# Mutating a minibinder against EspC

The target was EspC, an excreted virulence factor of the type VII (ESX) secretion system of Actinomycetes; the sequence used may represent a single domain. The site was a mostly helical surface rich in aspartate and glutamate, with a few hydrophobic side chains and some adjoining loop residues.

Target sequence: MDGSADFLGTQGNYSLIRSAGRRFPGLLIQGDTLSILVSDLREVGELLETADIEEARSAASELLTEFAAMQASYEVMMKEAGIKLPYAKNP

Starting minibinder, 92 residues: GEINLSEYGAIVRSRREGDEYVYEFIFTDPDAVEVALELYKNLPIVPEENGISAREVSRDRMIIHMRLLYPIAYKHFLRQHLRGYRRLKRRQ

Predicted complex (target, then binder):
């Protein structure tokens, strides 16, 4: 392994990691969490394929809520680490 | 705590035990059992490796037990059941 990483914090199911050579930290996502997120996104596509638009909208909204929670965790950990965000914060 | 989801054929019990979240889904009609069984069989994670087990008691009774460090699998299963049950009822 040619690189190392620093653990910069943990909040809930997520950790803030800075890999060697990276300017900004990344979010560590567990593989089982990733599998669930992929499954949720696949469901949106399947609902669109069957023209179930209301359920597709609901599924997409729920998935966005999960990603927003992940982003909120990232932002809390970045603040606690004293590191400015690598993007503009949305309203 | 206990959440009555009888309109979806379910009751959900939850509690904290130390660092773990403990959930129990009790499915109480044949449609709910059908939806829950299909969801369990197609879980995107390995149930036995993630503290999740199921006991199919009868055509109209099934129990899913979860012991989790984080509630993400619980929230996933709950959302999928509510959607699956709604879709099944629409087809009837």
């Amino acid at each position: 392994m040619d690189g190392s990483a620093d653990f910069l914090g943990t909040q809930g199911n997520y950790s803030l990691i800075r890999s060697a050579g990276r300017r900004f930290p990344g979010l560590l996502i567990q593989g089982d969490t990733l599998s669930i997120l992929v499954s949720d996104l696949r469901e949106v596509g399947e609902l669109l394929e069957t023209a179930d638009i209301e359920e597709a909208r609901s599924a997409a909204s729920e998935l966005l809520t999960e990603f927003a929670a992940m982003q909120a965790s990232y932002e809390v950990m970045m603040k606690e680490a004293g590191i400015k965000l690598p993007y503009a914060k949305n309203p | 705590g206990e959440i009555n989801l009888s309109e979806y054929g379910a009751i959900v019990r939850s509690r904290r035990e130390g660092d773990e979240y403990v959930y129990e889904f009790i499915f109480t009609d044949p449609d709910a059992v059908e939806v829950a069984l299909e969801l369990y069989k197609n879980l995107p994670i390995v149930p036995e490796e993630n503290g999740i087990s199921a006991r199919e008691v009868s055509r109209d009774r099934m129990i899913i037990h979860m012991r989790l460090l984080y509630p993400i699998a619980y929230k996933h299963f709950l959302r999928q059941h509510l959607r699956g049950y709604r879709r099944l009822k629409r087809r009837q």

In the starting model, binder loop residues Pro44 and Ile45 lay against the target helix around Ile36, while binder Tyr70 reached the target loop at Gly12 and Asn13. The binder's second helix presented a row of arginines to the acidic surface. All structures and binding effects described here came from computation, and only experiments could confirm them.

Each mutant was made from, and compared with, the best design so far, called the incumbent.

## 1. I72Q

Ile72, in the binder's second helix, rested against target Thr33 and Ile36. With glutamine there, the mutant scored above the starting design and became the incumbent. Gln72 only grazed target Asn13, Tyr14 and Ile36, so tighter packing did not explain the gain. A neutral amide may have suited these partly polar surroundings better than a hydrocarbon.

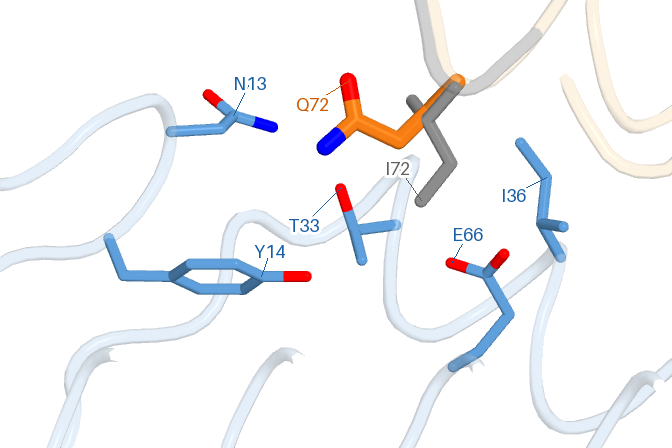
I72Q is shown with the old side chain in gray, the new one in orange, and target Asn13, Tyr14, Thr33, Ile36 and Glu66 in blue. Throughout, dashed lines are the polar contacts of just the one model drawn; the text goes by what most predictions agree on, which may be fewer bonds.

## 2. Y70T

Binder Tyr70 hydrogen-bonded to the backbone of target Gly12 and lay against Gly12 and Asn13. Replacing it with threonine made predicted binding far weaker. The mutant could not be placed reliably on the target. Threonine kept a hydroxyl, but probably lacked the reach and broad ring surface needed to engage this loop.

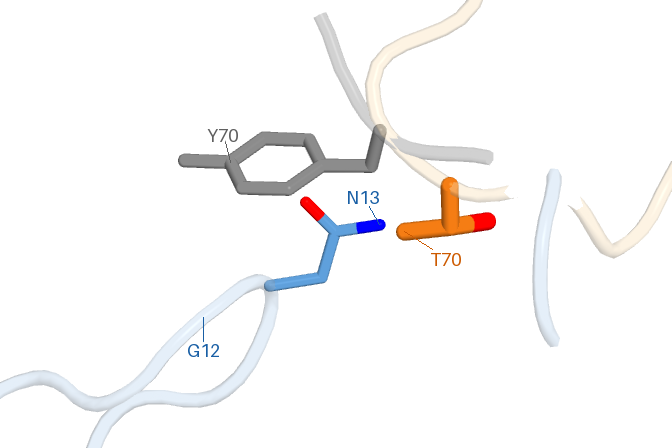
Y70T is shown beside target Gly12 and Asn13.

## 3. Q72H and R79Q

This mutant changed binder Gln72, which brushed target Asn13, Tyr14 and Ile36, and binder Arg79, which formed salt bridges with target Asp40, Glu62 and Glu66. It scored far below the incumbent, and no dependable complex emerged. Losing a positive charge amid those carboxylates was a plausible cause, but the histidine ring could also have contributed.

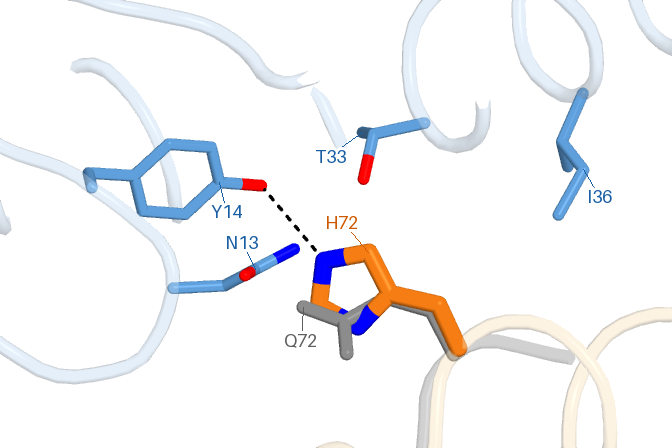
Q72H is shown with target Asn13, Tyr14, Thr33 and Ile36.

## 4. L39T

Leu39, in the binder's first helix, had no persistent contact with the target. Predicted affinity decreased sharply when it became threonine, and the binding arrangement was uncertain. Interface contacts offered no explanation. A smaller, polar, beta-branched residue may have disturbed the helix or its packing within the binder.

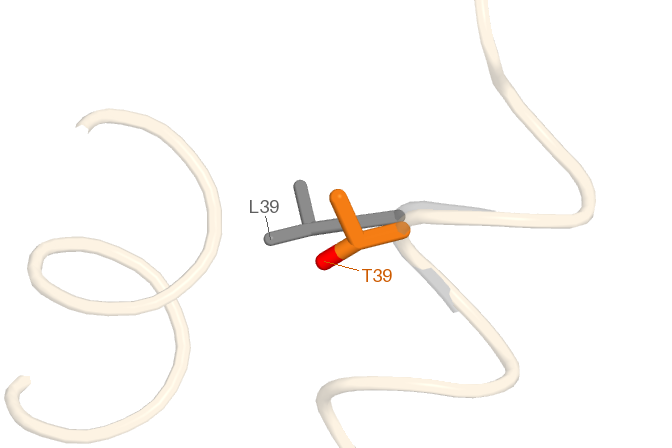
L39T is shown with no target residue close enough to be drawn.

## 5. N50A

Alanine replaced Asn50, a binder loop residue in glancing contact with target Asp32. The mutation was expected to hurt badly, and it left the binder without a well-defined position. So faint a contact hardly accounted for this; perhaps the asparagine helped shape its own loop.

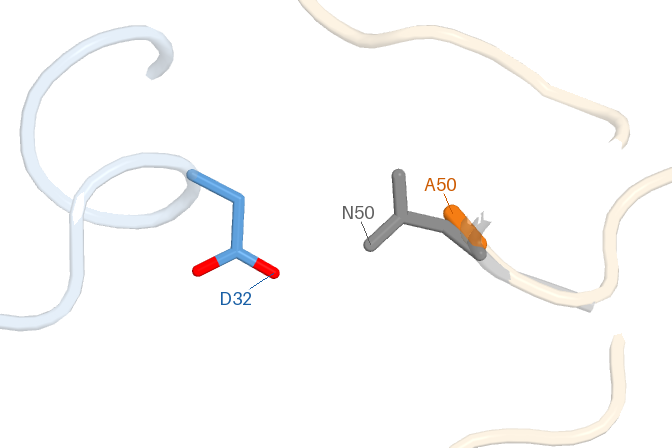
N50A is shown near target Asp32.

## 6. L69K

Binder Leu69 sat in the loop beside Tyr70 and made no sustained contact with EspC. The lysine mutant scored below the incumbent. Lys69 did not engage the target either, so the cost was presumably indirect, possibly through poorer support for the loop carrying Tyr70.

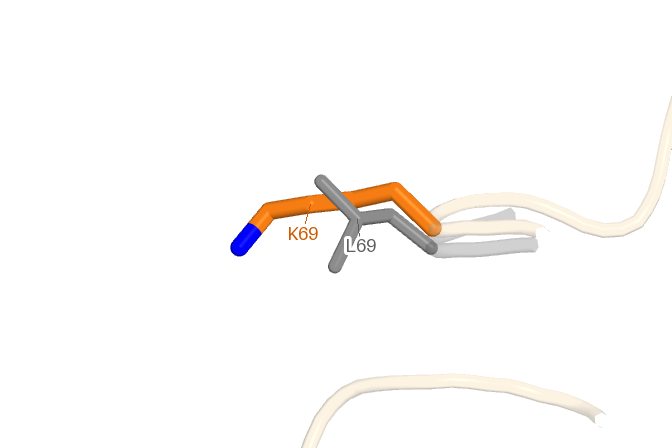
L69K is shown without target residues, none being near enough to draw.

## 7. P44L

Binder Pro44 nestled against target Ser35, Ile36 and Ser39, and its backbone hydrogen-bonded to Ser35. With leucine in its place, predicted binding was much weaker, and the model settled on no trustworthy arrangement. Proline restricts its own backbone, so it may have held the loop in a shape that a more flexible hydrophobic residue could not maintain.

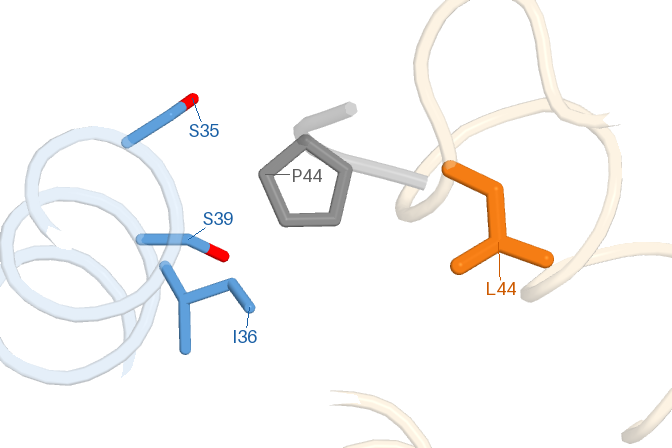
P44L is shown laid onto the earlier design's pose, with target Ser35, Ile36 and Ser39.

## 8. R87K

Arg87, late in the binder's second helix, lay along target Leu47 and Glu55, hydrogen-bonded to Thr50 and formed a salt bridge with Asp52. Exchanging it for lysine greatly decreased predicted affinity. The new contacts could not be assigned reliably. Positive charge alone was evidently insufficient, suggesting that the side chain's shape and packing mattered.

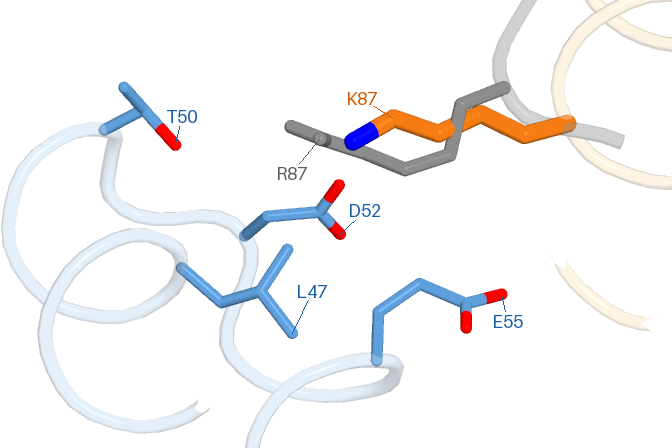
R87K is shown with target Leu47, Thr50, Asp52 and Glu55.

## 9. R87H

Histidine was tried in place of the same binder arginine, which spanned target Leu47, Thr50, Asp52 and Glu55. This mutant scored far below the incumbent and gave no convincing complex. A short, rigid and largely neutral side chain probably could not cover the same surface.

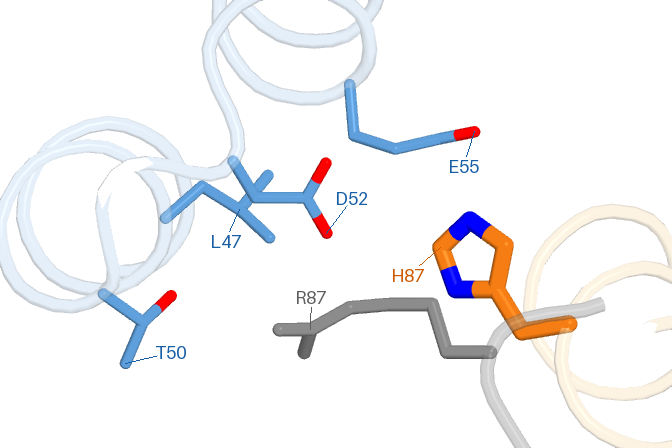
R87H is shown beside target Leu47, Thr50, Asp52 and Glu55.

## 10. R87N

Here binder Arg87, with its packing against target Leu47 and its polar links to Thr50 and Asp52, gave way to asparagine. Predicted binding was far weaker, and the binder's placement was unresolved. Asparagine can form hydrogen bonds, but it likely offered too little length and nonpolar surface to lie against Leu47.

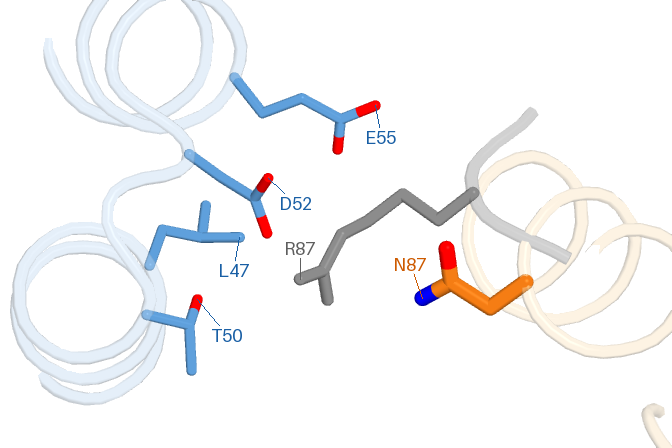
R87N is shown near target Leu47, Thr50, Asp52 and Glu55.

## 11. P44T

Threonine replaced binder Pro44 at its contact with target Ser35, Ile36 and Ser39. The mutation was expected to hurt severely, and no reliable bound structure was obtained. Threonine is close to proline in size, so the result pointed toward a need for the ring's shape or backbone restraint.

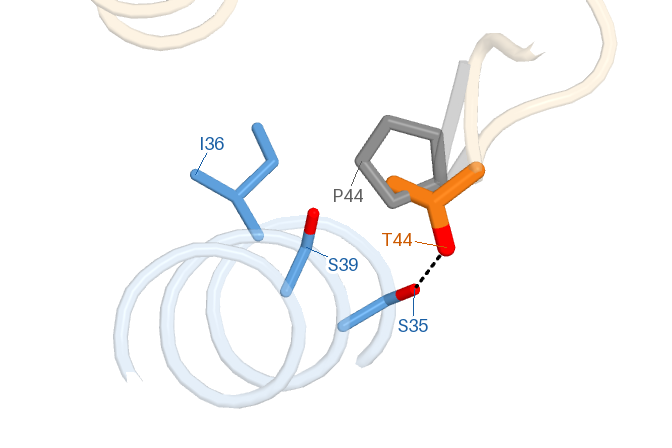
P44T is shown with target Ser35, Ile36 and Ser39.

## 12. P44Y

Binder Pro44, seated against target Ser35, Ile36 and Ser39, was changed to tyrosine. Predicted affinity decreased steeply, with the geometry of the complex left in doubt. A large aromatic ring apparently could not stand in for proline's constrained one, and it may also have crowded the target helix.

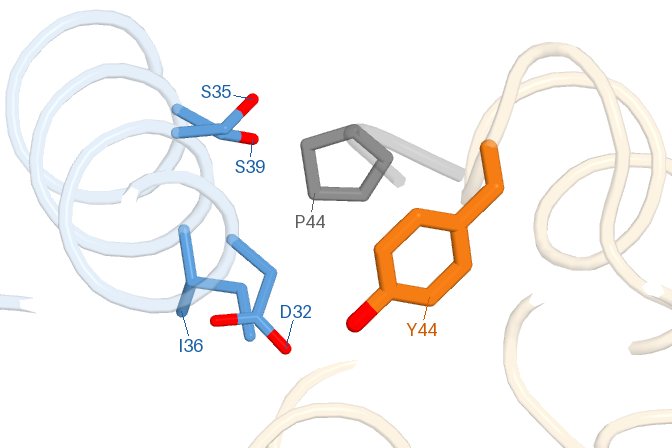
P44Y is shown superposed on the earlier design's pose, with target Asp32, Ser35, Ile36 and Ser39.

## 13. K75N and R87M

Both mutations fell in the binder's second helix. Lys75 had no lasting target contact, whereas Arg87 engaged target Leu47, Thr50, Asp52 and Glu55. Predicted binding was essentially unchanged, and the incumbent, carrying I72Q alone, was retained.

Asn75 stayed clear of the target. Met87 lay against Leu47, Asp52 and Glu55 without arginine's hydrogen bond or salt bridge, and binder Arg91 took over from Arg90 in pairing with target Asp52. Methionine's long, nonpolar chain may have preserved packing that lysine, histidine and asparagine could not, although compensation by K75N could not be excluded.

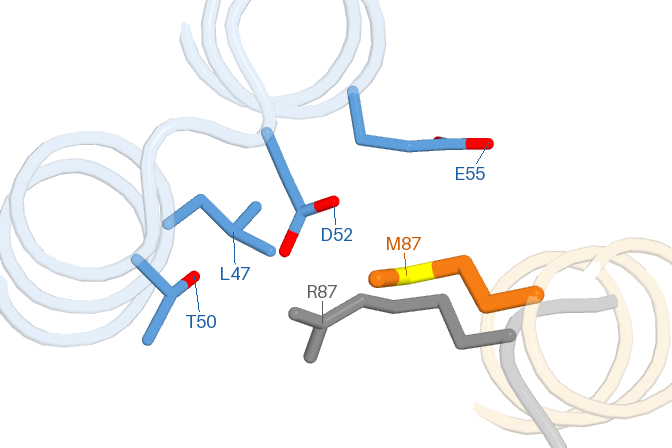
R87M is shown with target Leu47, Thr50, Asp52 and Glu55.

## 14. Q72R

Binder Gln72, in light contact with target Asn13, Tyr14 and Ile36, became arginine. The mutant scored far below the incumbent and had no clear mode of binding. Despite the acidity of the wider site, this spot near Ile36 probably accommodated a long, charged side chain poorly.

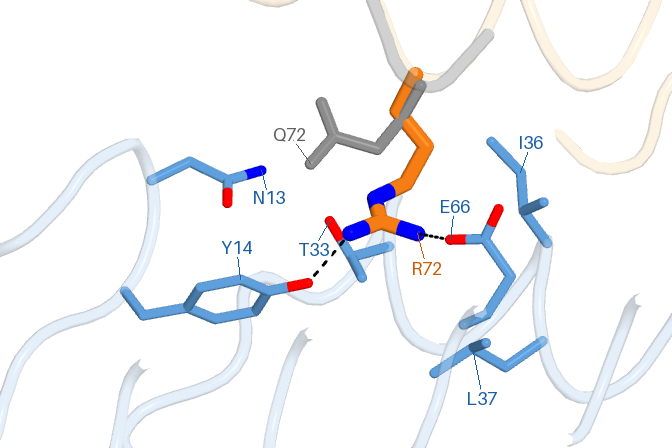
Q72R is shown among target Asn13, Tyr14, Thr33, Ile36, Leu37 and Glu66.

## 15. Q72L

Leucine was substituted for binder Gln72, which skimmed target Asn13, Tyr14 and Ile36. Predicted affinity decreased. Leu72 pressed against target Thr33, Ile36 and Glu66. Binder Arg79 gained a salt bridge to target Glu43, while binder Arg83 picked up contact with Glu43 but lost its interactions with Ser58, Ala59 and Glu62. Like the original isoleucine, leucine may have been too nonpolar for this spot, and the rearrangement farther along the helix may have added a cost.

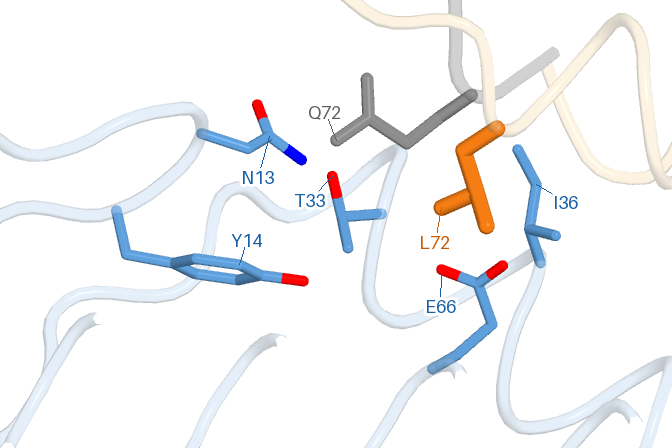
Q72L is shown with target Asn13, Tyr14, Thr33, Ile36 and Glu66.

## 16. Q80R

Gln80, in the binder's second helix, hydrogen-bonded to target Glu43. With arginine there, predicted binding was far stronger, and the mutant became the incumbent, carrying I72Q and Q80R.

Arg80 formed salt bridges with target Asp40 and Glu43, lay along Glu43 and hydrogen-bonded to target Ser39. Binder Arg83 also gained contact with target Leu47. Asp40 and Glu43 sat about a helical turn apart, and the gain probably came from a charged guanidinium group able to bridge them.

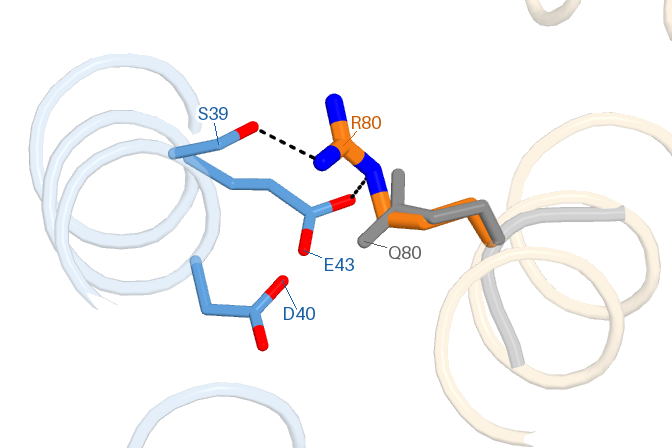
Q80R is shown beside target Ser39, Asp40 and Glu43.

## 17. P44H and R87K

This mutant altered binder Pro44, which met target Ser35, Ile36 and Ser39, and binder Arg87, which met target Leu47, Thr50, Asp52 and Glu55. It scored far below the new incumbent.

His44 still touched the serines but lost the Ile36 contact and the backbone hydrogen bond to Ser35. Lys87 made only marginal contact with Leu47 and Asp52, and binder Arg83 came away from Leu47. Both mutations plausibly contributed, given the earlier results at these positions, but their shares could not be separated.

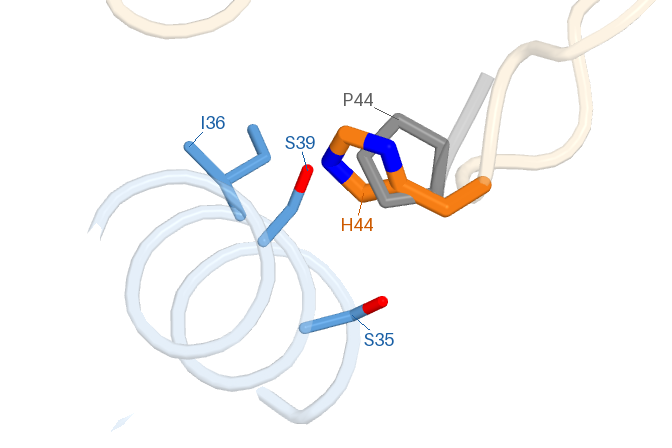
P44H is shown with target Ser35, Ile36 and Ser39.

## 18. K75E and H76F

Binder Lys75 just reached target Glu66, while its neighbor His76 leaned on target Ile36 and hydrogen-bonded to Asp40. Changing them to glutamate and phenylalanine increased predicted affinity, and both mutations joined the incumbent.

Glu75 made no regular contact with the target, and Phe76 covered target Ile36, Ser39 and Asp40. Binder Gln72 now touched and hydrogen-bonded to target Thr33, while binder Arg79 lost its salt bridge to target Glu62. Broader packing by the phenyl ring may have outweighed the lost polar contacts, but Glu75 could also have helped by stabilizing the arginine-rich helix. Neither mutation was tested alone.

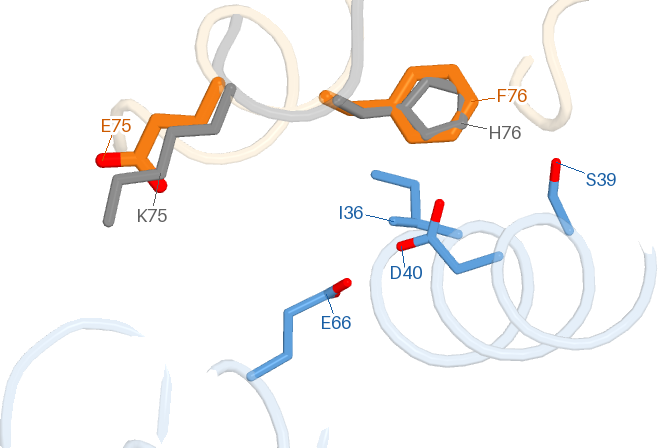
H76F and K75E are shown with target Ile36, Ser39, Asp40 and Glu66.

## The resulting design

The best design combined I72Q, K75E, H76F and Q80R. It scored far above the starting design, and its interface was predicted with confidence.

Final sequence: GEINLSEYGAIVRSRREGDEYVYEFIFTDPDAVEVALELYKNLPIVPEENGISAREVSRDRMIIHMRLLYPQAYEFFLRRHLRGYRRLKRRQ

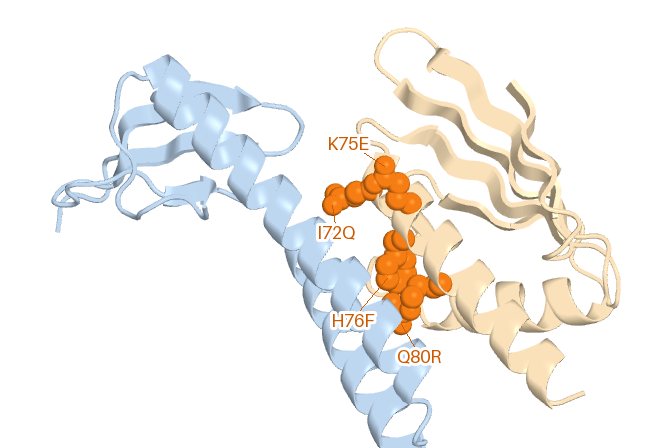
The whole final complex is shown with the target in pale blue, the binder in pale orange, and the side chains that differ from the start as orange spheres.

## What the predictions favored against EspC

Along the acidic surface, the predictions favored a helix lined with arginines. Binder Arg79 paired with target Asp40 and Glu66, and Arg80, the largest predicted gain, with Asp40 and Glu43. Binder Arg83, Arg86 and Arg90 extended this network toward target Asp52, Glu55 and Glu62, though they were never mutated. Binder position 87 seemed to need length and good packing against target Leu47: arginine served, and methionine was tolerated alongside K75N.

Around target Ile36, shape appeared to matter more than charge. The favored binder kept Pro44, with Ile45 beside it, and Tyr70 reaching the backbone of target Gly12. It had neutral, polar glutamine at 72 and phenylalanine at 76, the latter supported only in combination with Glu75.

The predictions argued against replacing binder Pro44, shortening Tyr70, putting lysine, histidine or asparagine at 87, or placing arginine or an aliphatic residue at 72. They also cautioned against treating residues with little or no target contact as free to change, since mutations of binder Leu39, Asn50 and Leu69 all weakened predicted binding.